Interviewer: The target is the type III secretion chaperone SycN from Lampropedia aestuarii: MSLEQALTELGQNIQLEISPAQAAQGLQLRLDSQARLGIAAHETHVRVHISHPVQAYETSPLLLRALKQDTMASGDALIQHGWFEQDAQDWFVQAIQIPLEQINATRLLQAIDLLMSRFELLRAS

The starting binder is a nanobody, numbered sequentially: QVQLQESGGGLVQAGGSLRLSCAASGRTESIQLIGWFRQAPGKEREFVAAVVWPPGETYNADSVKGRFTISRDNAKNTVSLQMNSLKPEDTAVYYCAALGFDPPGLTPSFYWGQGTQVTVSS

Computed backbone of the complex, before any changes:
Amino acid sequence: MSLEQALTELGQNIQLEISPAQAAQGLQLRLDSQARLGIAAHETHVRVHISHPVQAYETSPLLLRALKQDTMASGDALIQHGWFEQDAQDWFVQAIQIPLEQINATRLLQAIDLLMSRFELLRAS
Amino acid sequence: QVQLQESGGGLVQAGGSLRLSCAASGRTESIQLIGWFRQAPGKEREFVAAVVWPPGETYNADSVKGRFTISRDNAKNTVSLQMNSLKPEDTAVYYCAALGFDPPGLTPSFYWGQGTQVTVSS
Repeated sequence: MSLEQALTELGQNIQLEISPAQAAQGLQLRLDSQARLGIAAHETHVRVHISHPVQAYETSPLLLRALKQDTMASGDALIQHGWFEQDAQDWFVQAIQIPLEQINATRLLQAIDLLMSRFELLRAS
Repeated sequence: QVQLQESGGGLVQAGGSLRLSCAASGRTESIQLIGWFRQAPGKEREFVAAVVWPPGETYNADSVKGRFTISRDNAKNTVSLQMNSLKPEDTAVYYCAALGFDPPGLTPSFYWGQGTQVTVSS
């Protein structure tokens, strides 16, 4: 299934209107928590990422916890972590890459749910 | 995009000192945190120390506090681990690991070195 088709189906599942032109470009959304969701093709993979607004004092502890998780996890489906500042707002980013040949609406929804739940665990630690 | 290379491992007597270095090359401006981990044979990987920048905050595992010091040389894109008062239980392969972020494309990345052996003899 193409990314464009998968995004169209994802939009239907979450009752979001995604035009064919938007689906061709990828998806960019702002979530209820003010987090930003992005889904786009990159080479042979689709990258699903969520950027969470955070306070400046949270960034170092979150990065350290993320590093510990990344080095303890020797498995696949790794969640990648980073931060950036834009317009005086700190953002903590999580991303996962999915091979293009595995893409469908179900896999995209599973990735979104995984990133959201893993951020909650990372923040609560 | 980023390559990490450890150096400075070797054989040392208990009570001695070693200095490990982690040299970063490539798109090093993307690095936000570098840390050291270690793994002894038959044991799980364990956190040793890390430095985050900005602002240069450092963190040490309880097992090495007071003995190990992590430091960063911004001009050389290197992170060093000074290991003092070494004990036989510090024997392990020491790994450098880093988290990076590329603002264009919002691309977070994880990097892992090859490891350097530290052996502390009685």

How does it sit?

Designer: Its L33, F37, F47, Y59, L99 and F110 cover a target helix around L64, L67 and T71. CDR3 also reaches the target's strands through F101 and P108. All structures and binding effects here come from computation rather than measurement.

Interviewer: What does the first step, A50S/P55R/G100Y, do?

Designer: The old residues graze the target's L64, S60 and H81, respectively. The result is a predicted loss. R55 forms a salt bridge with target D90, but the binder shifts and its framework loses helix contacts. No single mutation can be blamed.

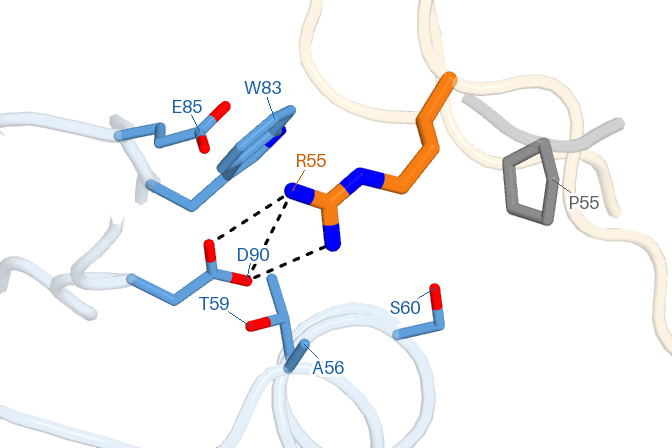
P55R near target S60 and D90, with the old side chain gray, the new orange and target residues blue. Throughout, dashed lines are the polar contacts of just the one model drawn; the text follows the consensus of the predictions, so the two can differ.

Interviewer: And L99Q?

Designer: L99 rests against the target's L63, A66 and L67. Glutamine is predicted to destabilize the complex. It hydrogen-bonds to the backbone of target H81, probably a poor trade for hydrophobic packing.

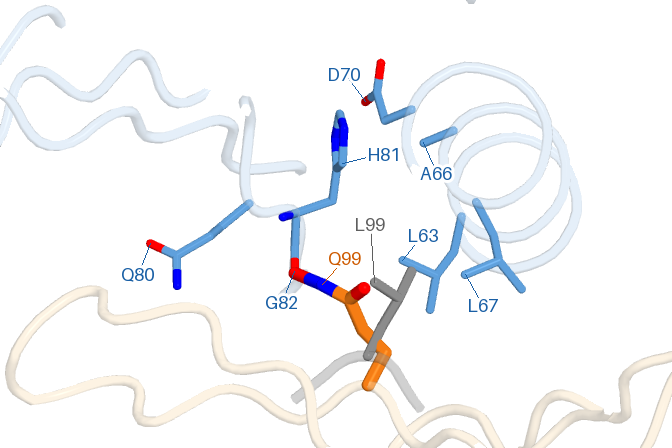
L99Q among target A66, L67 and H81.

Interviewer: What about A50V/A97S/L99Q?

Designer: This also replaces two alanines that skim the target helix. The predicted loss is large, and no reliable pose emerges. The added mutations apparently compound the cost of L99Q.

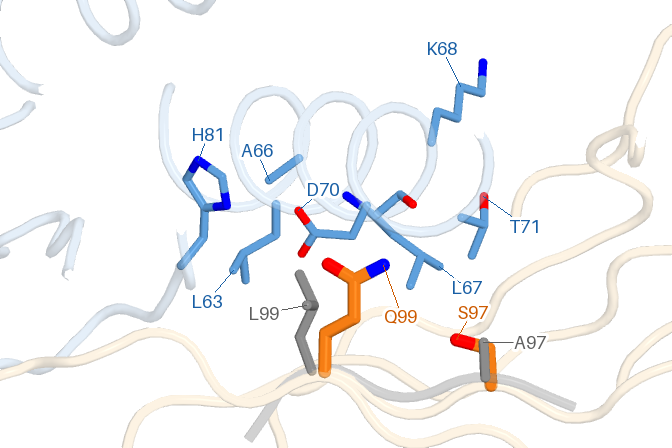
L99Q and A97S near target L67 and T71.

Interviewer: How does L33W fare?

Designer: L33, in CDR1, nestles against the target's L63, L64 and L67. The variant is predicted to bind much more weakly. Its placement is uncertain, but tryptophan may be too bulky here.

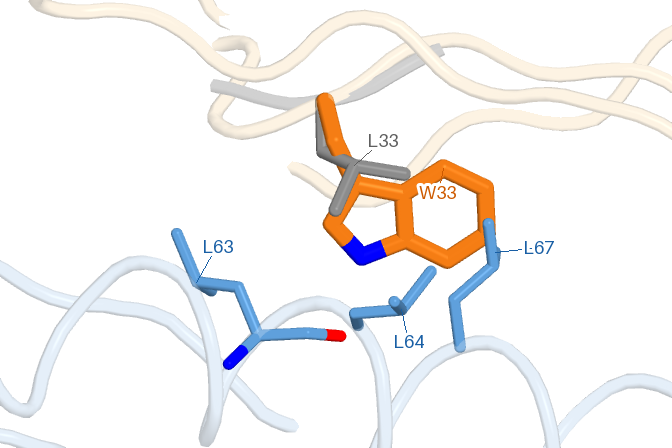
L33W beside target L63, L64 and L67.

Interviewer: And Y59R, in CDR2?

Designer: Y59 lies against the target's S60 and L64. Arginine brings a large predicted loss, without a dependable structure. A charged group plausibly covers that leucine poorly.

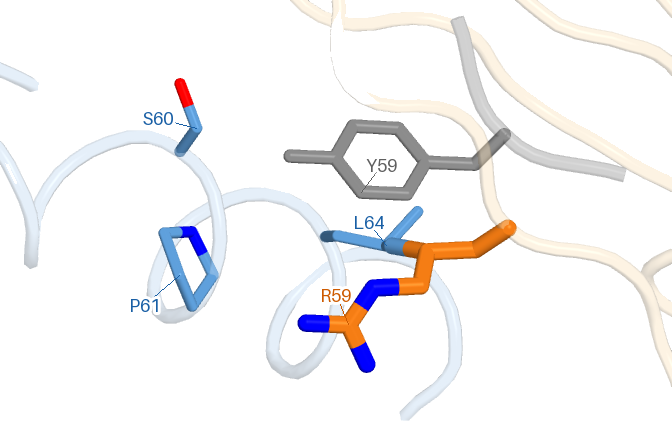
Y59R near target S60 and L64.

Interviewer: What happens with L33F/A98N/L99T?

Designer: All three originals meet target L67, A98 only faintly. The combination is predicted to destabilize the complex severely. No pose is trustworthy, though disturbing both leucines is a plausible cause.

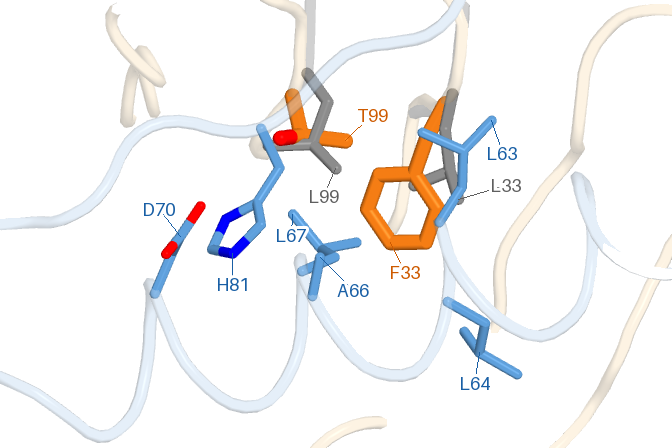
L99T and L33F around target L63 and L67.

Interviewer: And G35P/P108L/F110Y?

Designer: G35 brushes target L67, P108 sits on the strands around target Q80, and F110 covers the target's L67, D70 and T71. A large predicted loss follows. With the pose unresolved, the three effects cannot be separated.

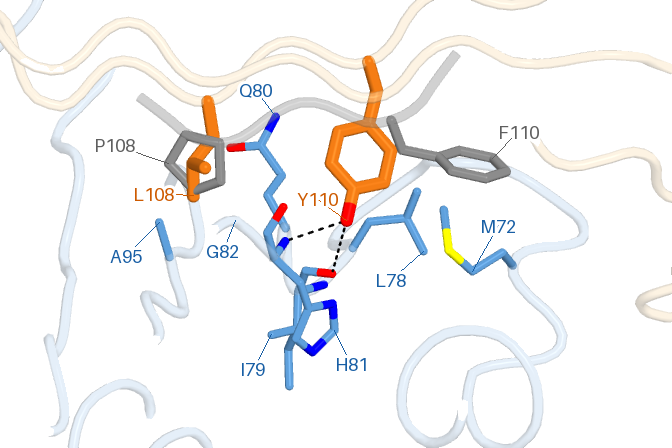
P108L and F110Y near target M72, Q80 and H81.

Interviewer: What does S109F do?

Designer: S109, in CDR3, hardly reaches the target's Q80 and H81. This variant is predicted to bind more weakly. The ring adds no real packing, while the binder's L33, F37 and R45 lose helix contacts, suggesting an indirect disturbance.

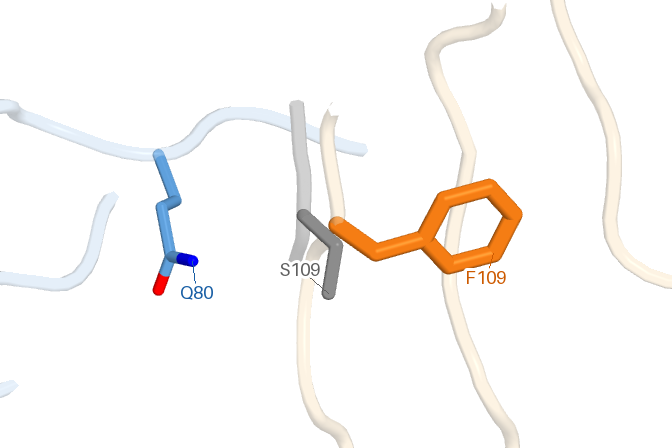
S109F beside target Q80.

Interviewer: And L106I, in the same loop?

Designer: L106 lightly touches the target's R47, H49, F84 and V93. The swap gives a predicted loss. Isoleucine leans on target R47, but the binder's T107 and P108 lose hydrogen bonds. Branching near the backbone may distort the loop.

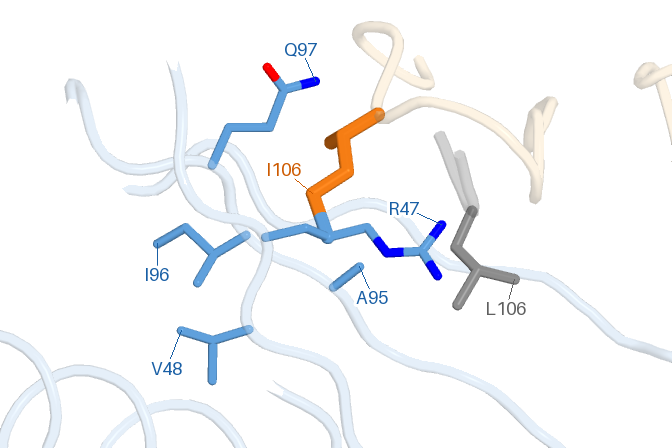
L106I near target R47, A95 and Q97.

Interviewer: How about S109K?

Designer: That is the serine skirting target Q80 and H81 again. Lysine is predicted to destabilize the complex greatly, leaving no credible pose to explain why. Both replacements suggest this position prefers something small.

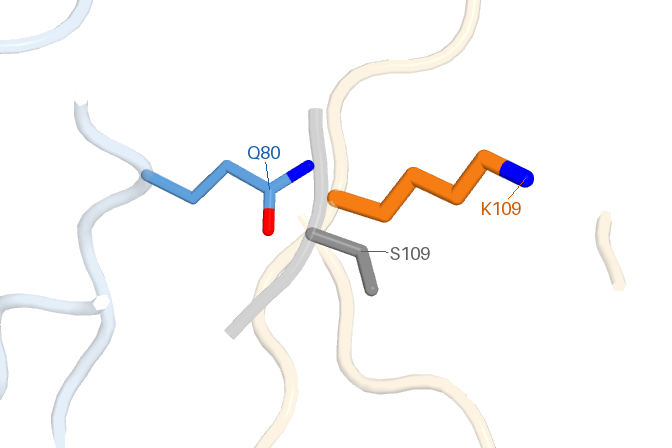
S109K beside target Q80.

Interviewer: And P55D?

Designer: P55, in CDR2, only grazes target S60. Aspartate gives a predicted gain, so this variant replaces the starting design as the reference that later steps build on. D55 hydrogen-bonds to S60 in place of binder E57, and may be the better-positioned partner for that hydroxyl.

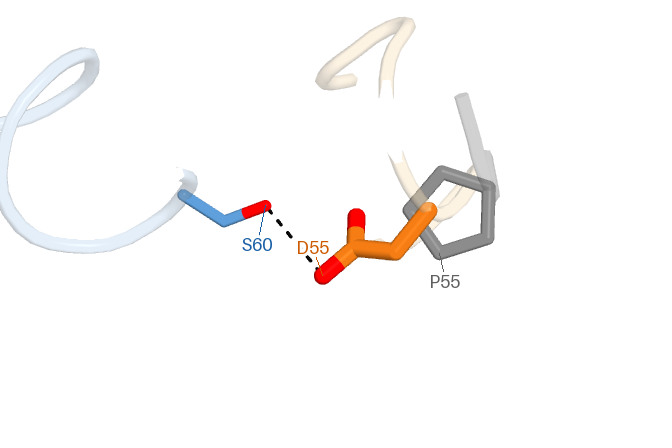
P55D beside target S60.

Interviewer: What does P108T do?

Designer: In the reference, P108 presses against the target's Q80, H81 and A95. The variant is predicted to bind far more weakly. Threonine hydrogen-bonds to the H81 backbone, yet the binder's F37, R45 and L99 lose helix contacts. Proline's rigidity probably holds CDR3 in shape.

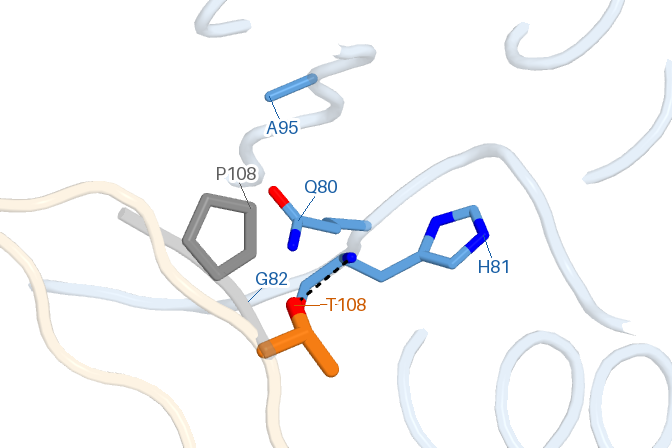
P108T near target Q80, H81 and A95.

Interviewer: And L33F/P54V/Y59F?

Designer: On the target, L63 and L67 meet binder L33, L63 and W83 meet binder P54, and S60 and L64 meet binder Y59. The predicted loss is large, with no settled pose. An aromatic at 33 is again suspect, though not isolated here.

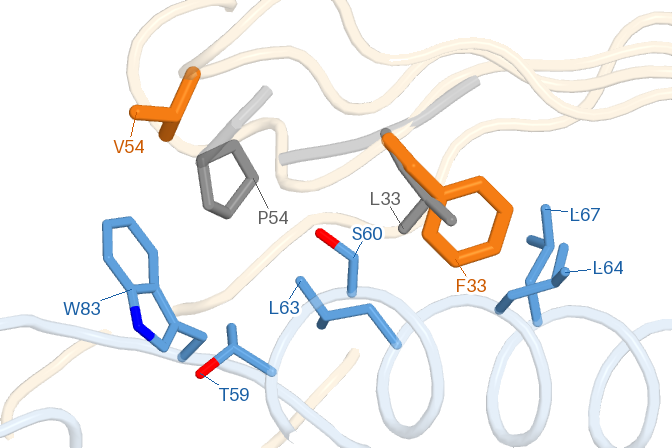
L33F and P54V near target L63, L67 and W83.

Interviewer: What about P54K?

Designer: It replaces that proline lying against target L63 and W83. The mutation is predicted to stabilize the complex and joins the reference. Lysine runs along the target's T59 and W83, hydrogen-bonds to its A56 backbone and forms a salt bridge with its D90. A long hydrocarbon stem with a positive tip seems well matched to this site.

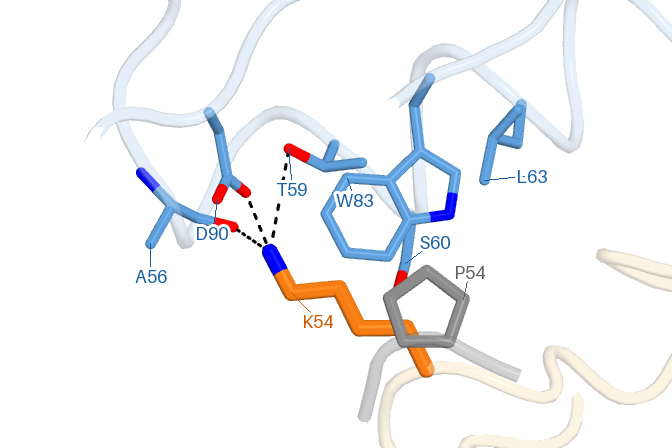
P54K among target A56, T59, W83 and D90.

Interviewer: How does Y59I/F101V/L106F fare?

Designer: Y59 touches target L64, F101 spans target G82 through F84 plus V93, and L106 meets target H49 and F84. Together the mutations bring a large predicted loss. The binder shifts, and valine keeps only the G82 contact. Losing the ring at 101 may matter, but the other mutations could contribute.

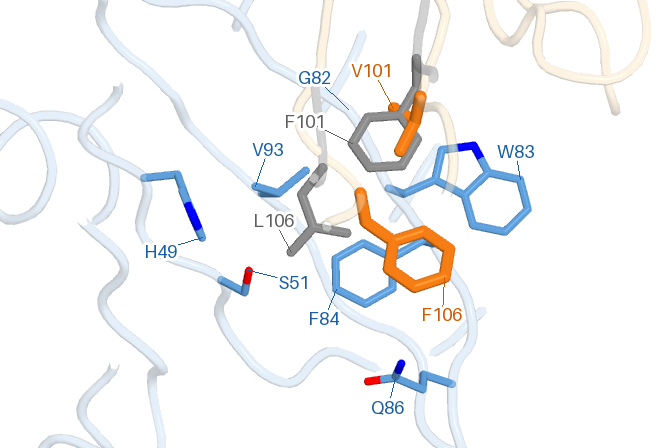
F101V and L106F near target H49, G82 and F84.

Interviewer: And L106G?

Designer: This removes the side chain lying on target H49 and F84. Predicted binding is essentially unchanged, and the reference keeps leucine. G106 takes over binder G105's backbone hydrogen bond to target R47, so the side chain appears dispensable.

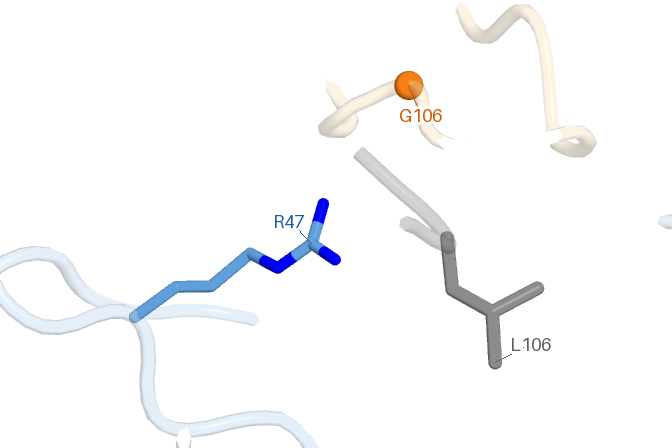
L106G beside target R47.

Interviewer: What does A98T do?

Designer: A98, at the base of CDR3, just brushes target L67. The mutation is predicted to be about neutral and is not kept. Threonine likewise hardly reaches L67, which may explain the tolerance.

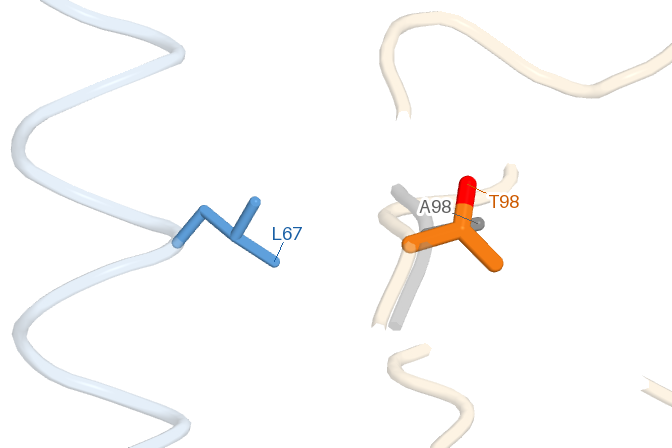
A98T beside target L67.

Interviewer: And L33I/F101Y/P103R?

Designer: L33 touches target L63 and L67, F101 covers the strand patch around target F84, and P103 has no lasting partner. The variant is predicted to bind more tightly and becomes the reference. I33 adds target L64, Y101 keeps the same patch, and R103 still lacks a steady contact. Subtle repacking may be responsible, but no one mutation can take the credit.

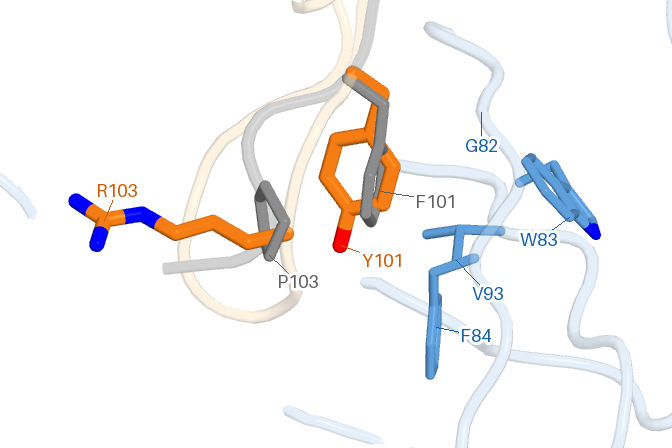
F101Y and P103R with target G82, W83, F84 and V93.

Interviewer: Which design comes out best overall?

Designer: The one carrying L33I/P54K/P55D/F101Y/P103R, a large predicted gain over the start with a confidently modelled interface: QVQLQESGGGLVQAGGSLRLSCAASGRTESIQIIGWFRQAPGKEREFVAAVVWKDGETYNADSVKGRFTISRDNAKNTVSLQMNSLKPEDTAVYYCAALGYDRPGLTPSFYWGQGTQVTVSS

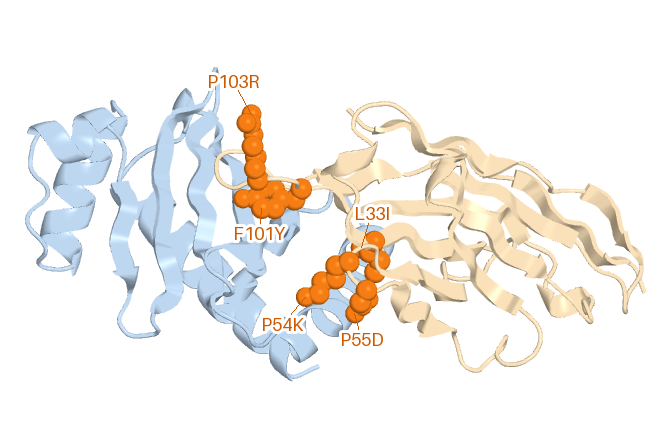
The final complex, with the target pale blue, the binder pale orange and the changed side chains as orange spheres.

Interviewer: So what does this target want from a binder?

Designer: The predictions favor hydrophobic cover for its leucine-rich helix: medium aliphatic side chains at binder positions 33 and 99, surrounded by the aromatics F37, F47, Y59 and F110. Over the strands, they favor an aromatic at 101, proline at 108, and CDR3 backbone hydrogen bonds to target R47 and Q80. In CDR2, they favor lysine at 54 reaching target D90 and aspartate at 55 pairing with target S60. They argue against bulky rings at binder position 33, arginine at 59, polar residues at 99, isoleucine at 106 and large side chains at 109. A new polar contact looks most useful when the binder keeps its broad hold on the helix.